# Mutating a helical minibinder against a Bacillales Fic family protein

The target is a Fic family protein from Bacillales, and the sequence used may be one domain of it. The site is a largely helical surface where aromatic and aliphatic side chains lie among charged ones.

Target sequence: MLLYPSGGLAPELPIFFLSEELEKERFKYYSLLNRVRGIGKLEPDWRSWILFFLSCTERMAERQYDKLDQAEQLYESGLQSIEQPATQKVWGALFESPIATVNQIEKTTRLAPVTIRKSLKQLTELNMVFGDDRQRNRRYYHYDLIRIMSE

The starting design is a 75-residue minibinder with three helices: NRRSEELEEALERLENILRKMPRKARTSLFSRYFSDFFREAADELEEALDSADDDDDEEDKAIARRAITFFKSFL

A model of the two together, with the target as the first chain:
Amino acid sequence: MLLYPSGGLAPELPIFFLSEELEKERFKYYSLLNRVRGIGKLEPDWRSWILFFLSCTERMAERQYDKLDQAEQLYESGLQSIEQPATQKVWGALFESPIATVNQIEKTTRLAPVTIRKSLKQLTELNMVFGDDRQRNRRYYHYDLIRIMSE
Amino acid sequence: NRRSEELEEALERLENILRKMPRKARTSLFSRYFSDFFREAADELEEALDSADDDDDEEDKAIARRAITFFKSFL
Repeated sequence: MLLYPSGGLAPELPIFFLSEELEKERFKYYSLLNRVRGIGKLEPDWRSWILFFLSCTERMAERQYDKLDQAEQLYESGLQSIEQPATQKVWGALFESPIATVNQIEKTTRLAPVTIRKSLKQLTELNMVFGDDRQRNRRYYHYDLIRIMSE
Repeated sequence: NRRSEELEEALERLENILRKMPRKARTSLFSRYFSDFFREAADELEEALDSADDDDDEEDKAIARRAITFFKSFL
């Protein structure tokens, strides 16, 4: 399992691992896990481990619900600014891949590349997506979504 | 007993949060993140259960298995 590298975003990698919540209380997590496994002559304490695990799971679920709710609001708000159905499809594709090329968006939307480029220009003019300066395989960044998911 | 009630209450709280989440996510982004979350939770609990002493309280093990089944129902 690849972890999120320091200093960069990896939009194709899961960023909502339960492991992140468990790492916040790393000492407690390993201490309780060792008790269940009987390591170090500790008495097994199943209930404490399960209650701790479920508490971490609950907090993670609440965080993910909040992020997804914010992303849903961003999506619906963006649709209010978009008249063209093709551009609405491209907007949705940037929620599947917040960093994408025309080729990747074509796979998601089944739209022709010329239509996708026109839609990306419209989204850029609306300040909803930002293309880099590459001439070939230009990447388009959905920074508002990246920011929400990176919280 | 009191310990079993605490475990059931914790599961109920988690179920309530998860029922609010859309099951049919609007995009594959939502579906992928939830699948990864539920798979990770089930895997962690299964690993802990596999490490448990066979003499441990069967009620606790049954609750762990119920939690595993619960998470897998979202996959």

At the outset, binder helix 1 runs along the target from Arg47 to Tyr65. Helix 2 meets target Trp46, Trp49, Phe53 and Leu68, while helix 3 reaches target Trp46, Arg47 and Phe53. Every structure and every effect on binding described here is computed, not measured.

## Leu45Lys + Ala64Ser

Leu45Lys + Ala64Ser gives a poorer predicted binder than the starting design. Binder Leu45 in helix 2 originally rests on target Trp49, and Ala64 in helix 3 on target Trp46. The variant cannot be placed reliably, so its contacts are unknown. Polar groups probably suit these aromatic surfaces less well, though neither mutation is tested alone.

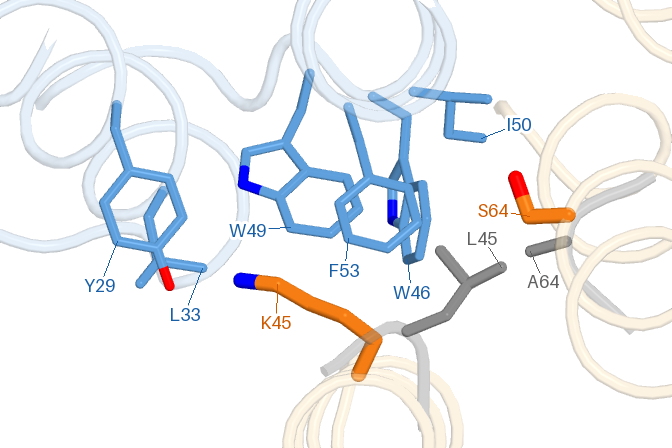
Leu45Lys + Ala64Ser laid onto the earlier pose near target Trp46 and Trp49, with old side chains gray, new ones orange and target residues blue. Only one of the repeated predictions is pictured each time, with dashes for its possible hydrogen bonds; the description keeps to bonds found in a majority of the models.

## Ala52Met + Asp60Val

Predicted affinity rises with Ala52Met + Asp60Val. In the binder's loop, Met52 keeps alanine's contact with target Trp46 and extends to Ile50. Binder Val60 gives up aspartate's salt bridge to target Arg47, but stays against Trp46 and Arg47 and also reaches Ile50. The pose shifts, bringing binder Lys24 onto target Tyr65. Added nonpolar contact plausibly outweighs the lost charge pair, and both mutations are carried forward.

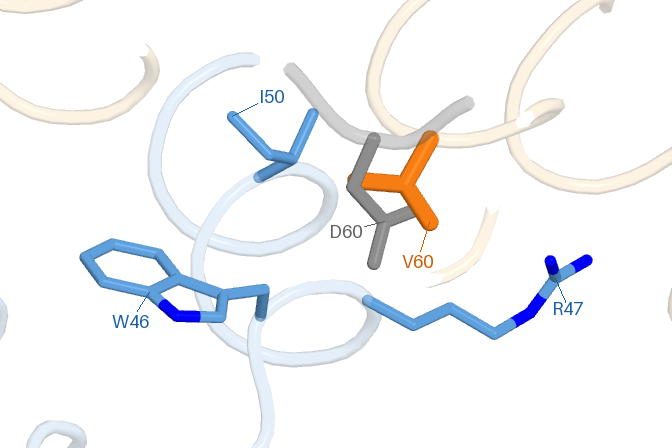
Asp60Val beside target Trp46, Arg47 and Ile50.

## Tyr33His

Tyr33His leaves predicted binding about the same and is not kept. Binder Tyr33 lies against target Phe16, Phe17 and Gln64, hydrogen bonding to the last, whereas histidine touches target Glu12. The contacts do not explain why this exchange costs so little.

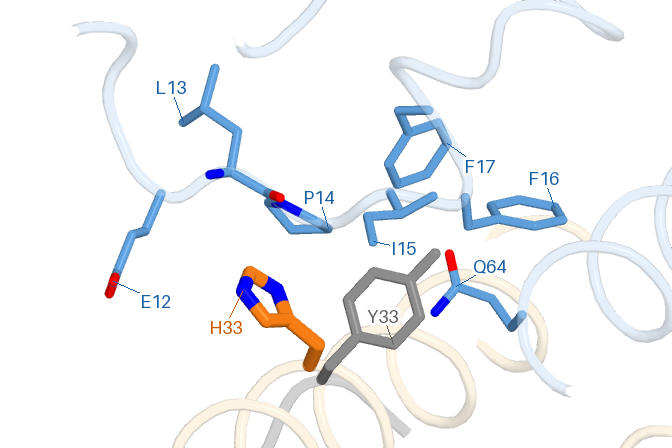
Tyr33His with target Glu12, Phe16, Phe17 and Gln64.

## Glu6Met + Ser28Asn + Ile63Pro

Glu6Met + Ser28Asn + Ile63Pro is computed to be strongly unfavorable. Beforehand, binder Glu6 touches target Leu51, Ser28 hydrogen bonds to target Glu96, and Ile63 grazes target Ile50 and Leu54. No dependable pose emerges for the variant. Proline lacks the backbone NH that a helix needs, so disruption of helix 3 is a reasonable suspect, although the other mutations may contribute.

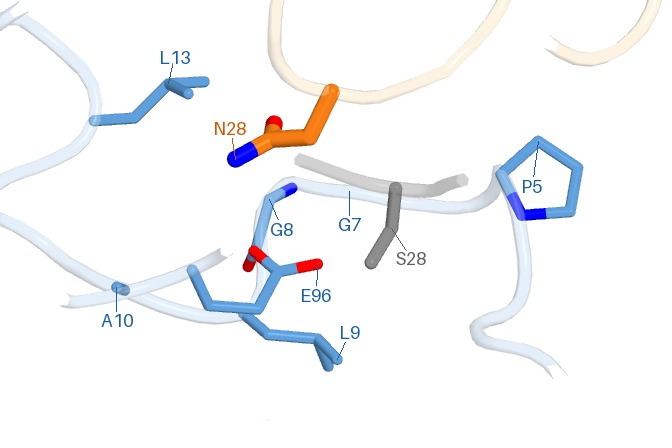
Ser28Asn laid onto the earlier pose, near target Leu9, Leu13 and Glu96.

## Ser4Leu + Glu6Ile + Glu44Met

Predicted binding is weaker with Ser4Leu + Glu6Ile + Glu44Met. Binder position 4 still only brushes target Arg47, and position 6 stays on target Leu51. Binder Met44 adds target Tyr30 and Leu33 to the existing contact with Phe53. However, the pose shifts, and target Arg47 loses its backbone hydrogen bond with binder Arg3 and its salt bridge with binder Glu59. The extra hydrophobic contact apparently fails to repay such losses.

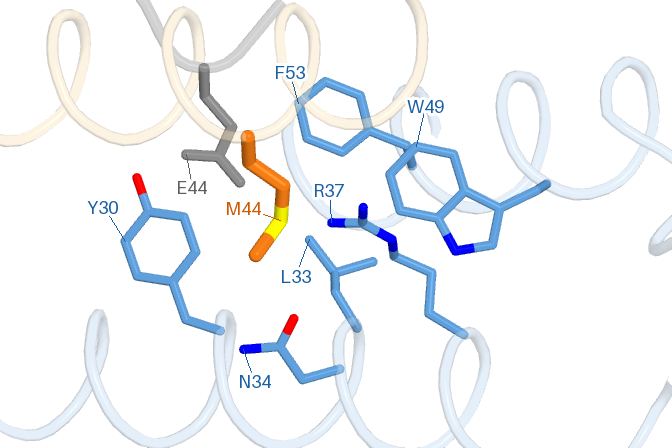
Glu44Met among target Tyr30, Leu33 and Phe53.

## Leu45Arg + Ile63Met

Leu45Arg + Ile63Met makes a far poorer predicted binder. Binder Leu45 sits on target Trp49 and Phe53 in the best design so far, while Ile63 is marginal to the interface. The variant's placement is too uncertain to read contacts from. As with lysine earlier, a positive charge at binder position 45 seems a poor substitute for leucine against these rings, though it again comes with another mutation.

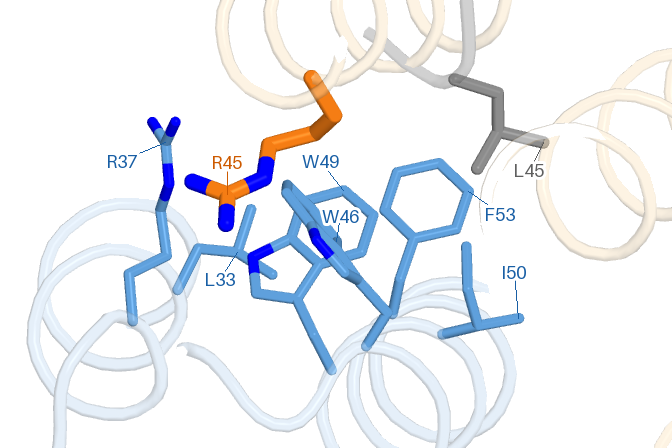
Leu45Arg laid onto the earlier pose, beside target Trp49 and Phe53.

## Leu29Gly + Phe30Met

With Leu29Gly + Phe30Met, predicted affinity is essentially unchanged, and the pair is not adopted. Binder position 29 loses its contact with target Leu13 and merely skims Phe95 and Glu96. Binder Met30 meets target Leu68 just as phenylalanine does, which suggests that a flexible nonpolar side chain can stand in for the ring.

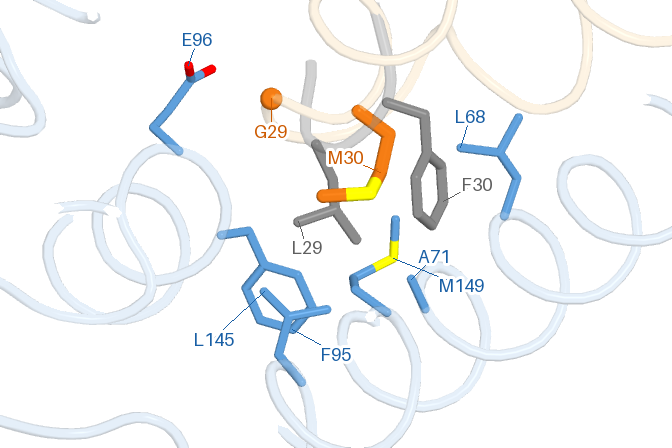
Leu29Gly + Phe30Met near target Leu68, Phe95 and Glu96, with the old binder laid onto the new pose.

## Phe34Val + Ser51Gln + Phe71Leu

Phe34Val + Ser51Gln + Phe71Leu is computed to be favorable, and all three are carried forward. Binder Val34 retains only a light touch on target Leu68, Leu71 no longer holds target Phe53, and Gln51 lies against target Trp46 as serine did. Elsewhere, binder Phe37 gains target Ala61, and binder Leu7 leaves target Ile50. The direct contacts do not explain the gain; perhaps the smaller side chains let the helices settle better.

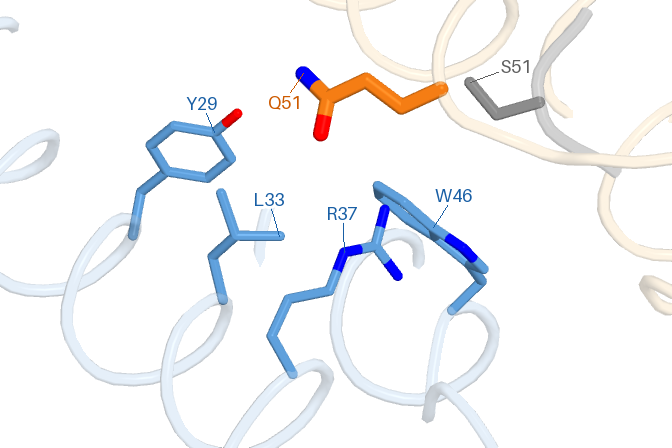
Ser51Gln with target Tyr29, Leu33, Arg37 and Trp46.

## Ala41Gln

Ala41Gln makes no appreciable difference to predicted binding, so alanine stays. Binder Ala41 scarcely reaches target Phe53 and Thr57, whereas glutamine presses against Thr57 and hydrogen bonds to it. Binder Leu29 gains a backbone hydrogen bond to target Glu96, but Met52 slips off target Ile50. That loss, along with the cost of stripping water from an amide, may cancel the new bonds.

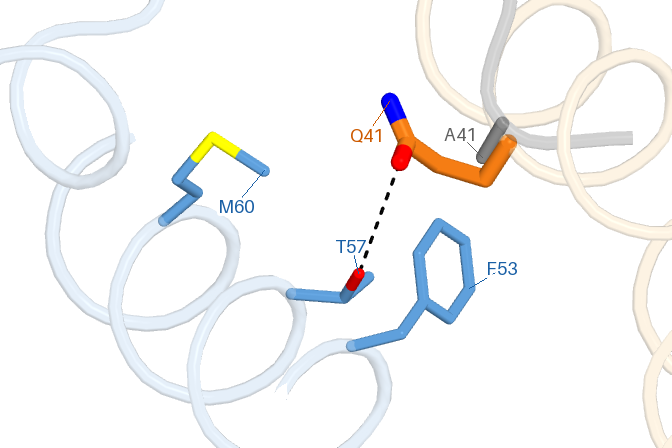
Ala41Gln facing target Phe53, Thr57 and Met60.

## Met21Val

Met21Val yields a better predicted binder and joins the best design so far. At this helix 1 position, methionine touches target Ala61, Gln64 and Tyr65; valine keeps Ala61 and Tyr65. Farther along the interface, binder Leu45 regains contact with target Trp49. A compact side chain has less freedom to lose on binding and may seat the binder more comfortably.

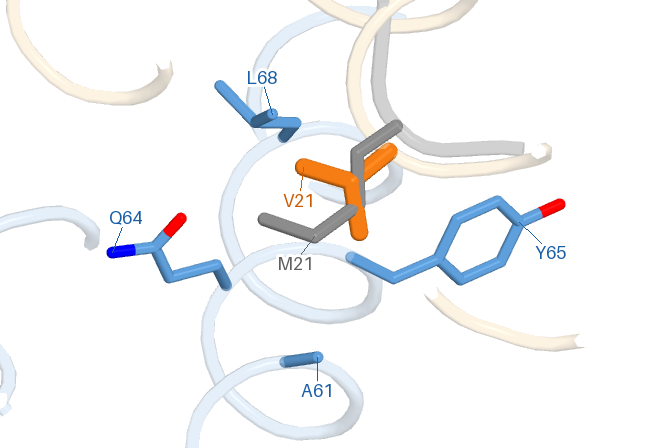
Met21Val beside target Ala61, Gln64 and Tyr65.

## Phe37Val

Predicted affinity falls sharply with Phe37Val. From helix 2, binder Phe37 spans target Thr57, Met60, Ala61 and Gln64, but valine only grazes target Leu2 and Met60. The pose shifts, pulling binder Val21 off target Ala61 and binder Lys24 off target Tyr65 and Leu68. Because this mutation stands alone, it points to the large ring as a central anchor.

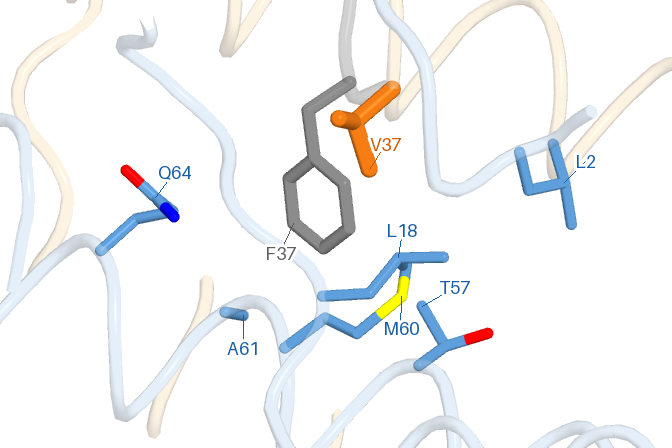
Phe37Val with target Thr57, Met60, Ala61 and Gln64.

## Glu15Asp + Ser28Leu + Phe37Val

Glu15Asp + Ser28Leu + Phe37Val shows much weaker predicted binding. Binder position 15 has no lasting target contact in either form. Binder Leu28 trades serine's backbone hydrogen bond to target Glu96 for contact with target Leu68, Ala71, Glu72 and Tyr75. In the shifted pose, binder Val37 meets target Phe17 and Met60 but misses the rest of the ring's patch. Losing Phe37 could by itself account for a drop this large.

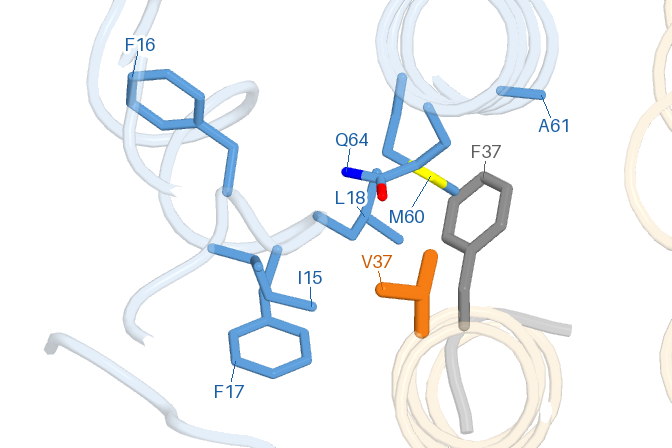
Phe37Val near target Phe17, Met60, Ala61 and Gln64.

## Ser28Leu + Leu29Gly + Ile63Val

Ser28Leu + Leu29Gly + Ile63Val is computed to be highly unfavorable. Binder Leu28 again abandons target Glu96 for Leu68, Ala71 and Glu72, while binder Gly29 loses leucine's contact with target Pro98. Binder position 63 remains peripheral. In the binder's adjoining loop, Arg26 loses its salt bridge to target Glu72, and Thr27 leaves target Phe95 and Glu96. The likely cost is a disturbed entry into helix 2, which glycine's flexibility could aggravate.

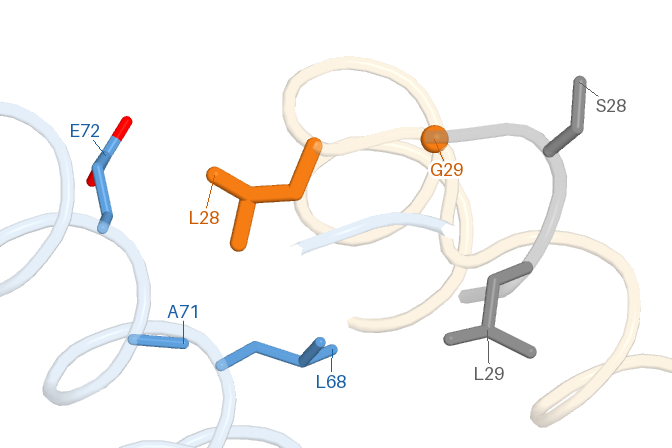
Ser28Leu + Leu29Gly near target Leu68, Ala71 and Glu72, with the old binder laid onto the new pose.

## Ser28Leu

On its own, Ser28Leu lowers predicted affinity. Leucine reaches target Leu68, Ala71, Glu72, Tyr75 and Phe95, but the backbone hydrogen bond to target Glu96 disappears. The pose shifts, separating binder Arg26 from target Glu72, Thr27 from target Phe95, and Val21 from target Tyr65. Serine's small size appears to let its neighbors engage. The penalty is milder than in the preceding variant, suggesting that Leu29Gly, Ile63Val or both add to it there.

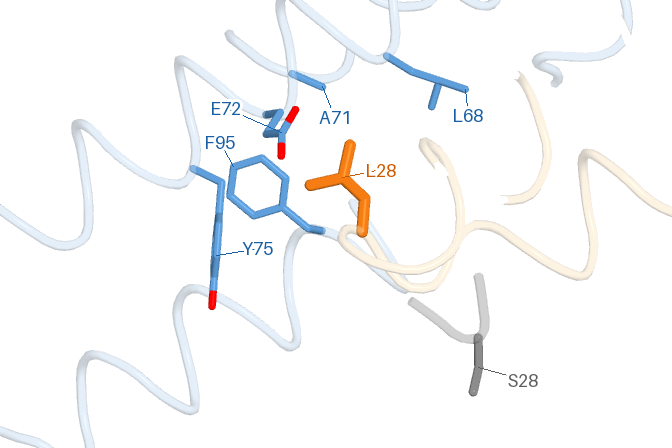
Ser28Leu among target Leu68, Glu72, Tyr75 and Phe95, with the old binder laid onto the new pose.

## Lys24Val + Leu29Val + Ala48Tyr

Lys24Val + Leu29Val + Ala48Tyr is a poorer predicted binder than the best design so far. Binder Val24 still touches target Tyr65 and Leu68 but cannot form lysine's salt bridges to target Asp69 and Glu72. Binder Val29 loses target Pro98, while Tyr48 extends beyond alanine's partners, target Trp46 and Trp49, to Ile50 and Phe53. The pose shifts, and binder Ser28 loses its bond to target Glu96. The polar losses may outweigh the broader aromatic contact.

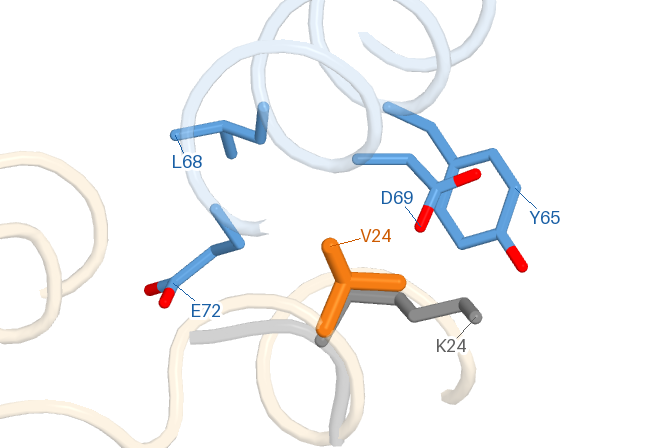
Lys24Val with target Tyr65, Leu68, Asp69 and Glu72, the old binder laid onto the new pose.

## Arg3Glu + Phe37Val + Ala41Gln

Predicted binding weakens with Arg3Glu + Phe37Val + Ala41Gln. Binder Glu3 keeps the backbone hydrogen bond to target Arg47 and replaces a like-charge encounter with a salt bridge. Binder Val37 holds only target Met60, while Gln41 covers target Phe53, Thr57 and Met60 and hydrogen bonds to Thr57. The drop is smaller than for Phe37Val alone, so the new charge pair, the glutamine or both may partly compensate for the missing ring.

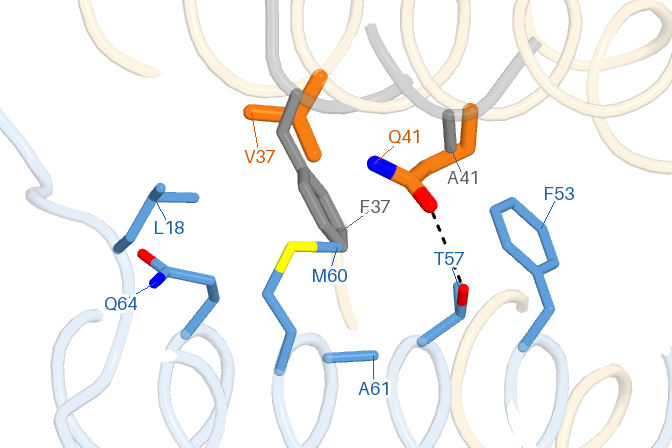
Phe37Val + Ala41Gln facing target Phe53, Thr57 and Met60.

## Lys20Arg + Glu40Asp + Leu45Met

Lys20Arg + Glu40Asp + Leu45Met brings a steep fall in predicted affinity. Binder position 20 stays on target Tyr65, and position 40 has no stable target partner before or after. Binder Met45 keeps target Phe53 but exchanges Trp49 for Ile50. As the pose shifts, binder Lys24 loses target Tyr65, Leu68 and its salt bridge to Asp69. Leucine's branched shape may matter for seating helix 2, but the contacts do not show which of these conservative mutations is responsible.

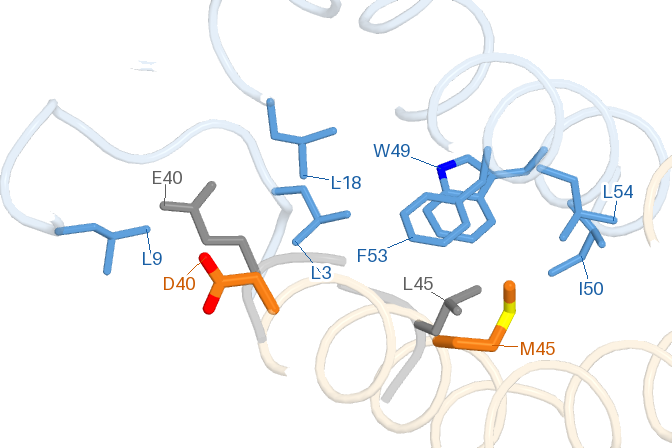
Glu40Asp + Leu45Met with target Trp49, Ile50 and Phe53.

## Leu29Gly + Glu59Asp + Val60Ala

Leu29Gly + Glu59Asp + Val60Ala produces a much poorer predicted binder. Binder Gly29 leaves target Pro98, and the shorter Asp59 fails to keep glutamate's salt bridge to target Arg47. Binder Ala60 retains target Arg47 but loses Trp46 and Ile50. Shortening side chains at both ends of the interface probably loosens the whole fit; binder Arg26 also loses its salt bridge to target Glu72.

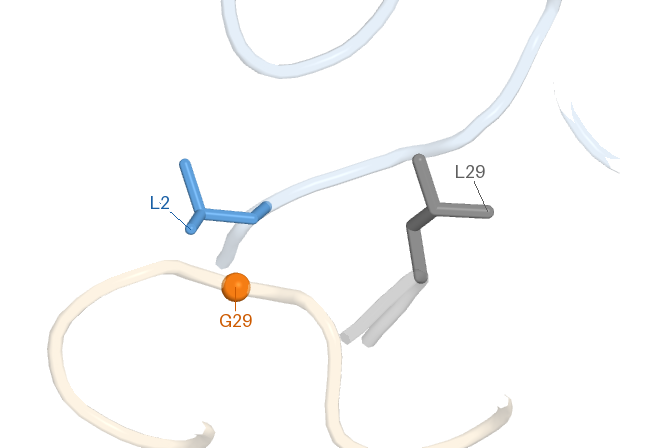
Leu29Gly near target Leu2, with the old binder laid onto the new pose.

## Arg3Ile + Ala10Ile + Asp57Phe

Arg3Ile + Ala10Ile + Asp57Phe is computed to be very unfavorable. Binder Ile3 touches target Arg47 without the earlier backbone hydrogen bond, and Phe57 swaps a salbridge to that arginine for contact with target Trp46. Binder Ile10 stays on target Leu54 and adds Ser55, and the pose shifts. Lost polar partners for target Arg47 may be to blame, as may extra bulk under helix 1, where binder Leu14 leaves target Glu58 and Ile17 leaves target Tyr65.

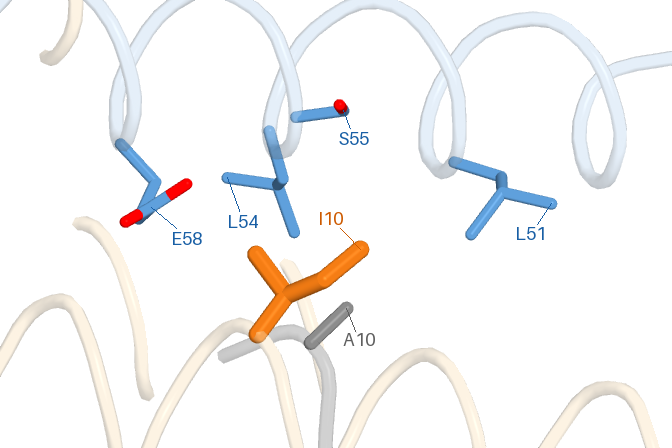
Ala10Ile beside target Leu51, Leu54, Ser55 and Glu58.

## The resulting design

The best design overall carries Met21Val + Phe34Val + Ser51Gln + Ala52Met + Asp60Val + Phe71Leu. It is a far better predicted binder than the starting design, and its interface is modelled with confidence.

Final sequence: NRRSEELEEALERLENILRKVPRKARTSLFSRYVSDFFREAADELEEALDQMDDDDDEEVKAIARRAITFLKSFL

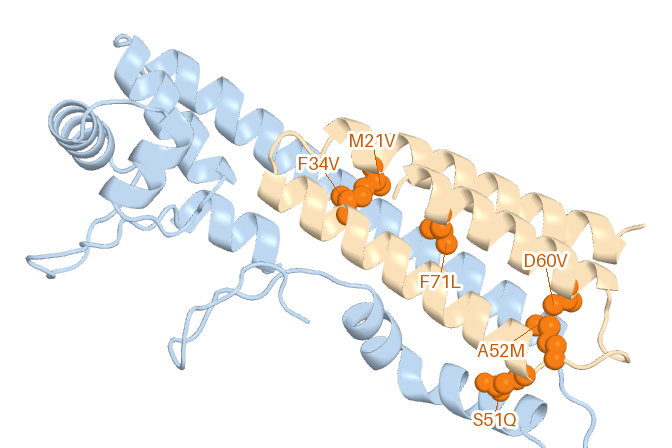
The whole final complex, with the target pale blue, the binder pale orange and side chains that differ from the start as orange spheres.

## What this target wants from a binder

The predictions favor a closely fitted nonpolar center. The clearest case is a large ring at binder position 37, covering target Thr57, Met60, Ala61 and Gln64. Compact valine is preferred to methionine at binder position 21, against target Ala61 and Tyr65. Combined mutations also support binder Leu45 on target Trp49 and Phe53, and the binder pair Met52 and Val60 around target Trp46.

At the ends of the site, the predictions favor complementary charges, though this evidence is also indirect. Binder Asp57 and Glu59 pair with target Arg47, while binder Lys24 and Arg26 meet the acidic patch of target Asp69 and Glu72. Serine is preferred to leucine at binder position 28, beside target Glu96.

The changes to avoid are shrinking binder Phe37, adding bulk at Ser28 and, less certainly, putting a positive charge at position 45 or proline in helix 3. Added contacts do not by themselves mean stronger predicted binding: several variants with larger hydrophobic side chains touch more of the target locally, yet shift the pose and lose interactions elsewhere.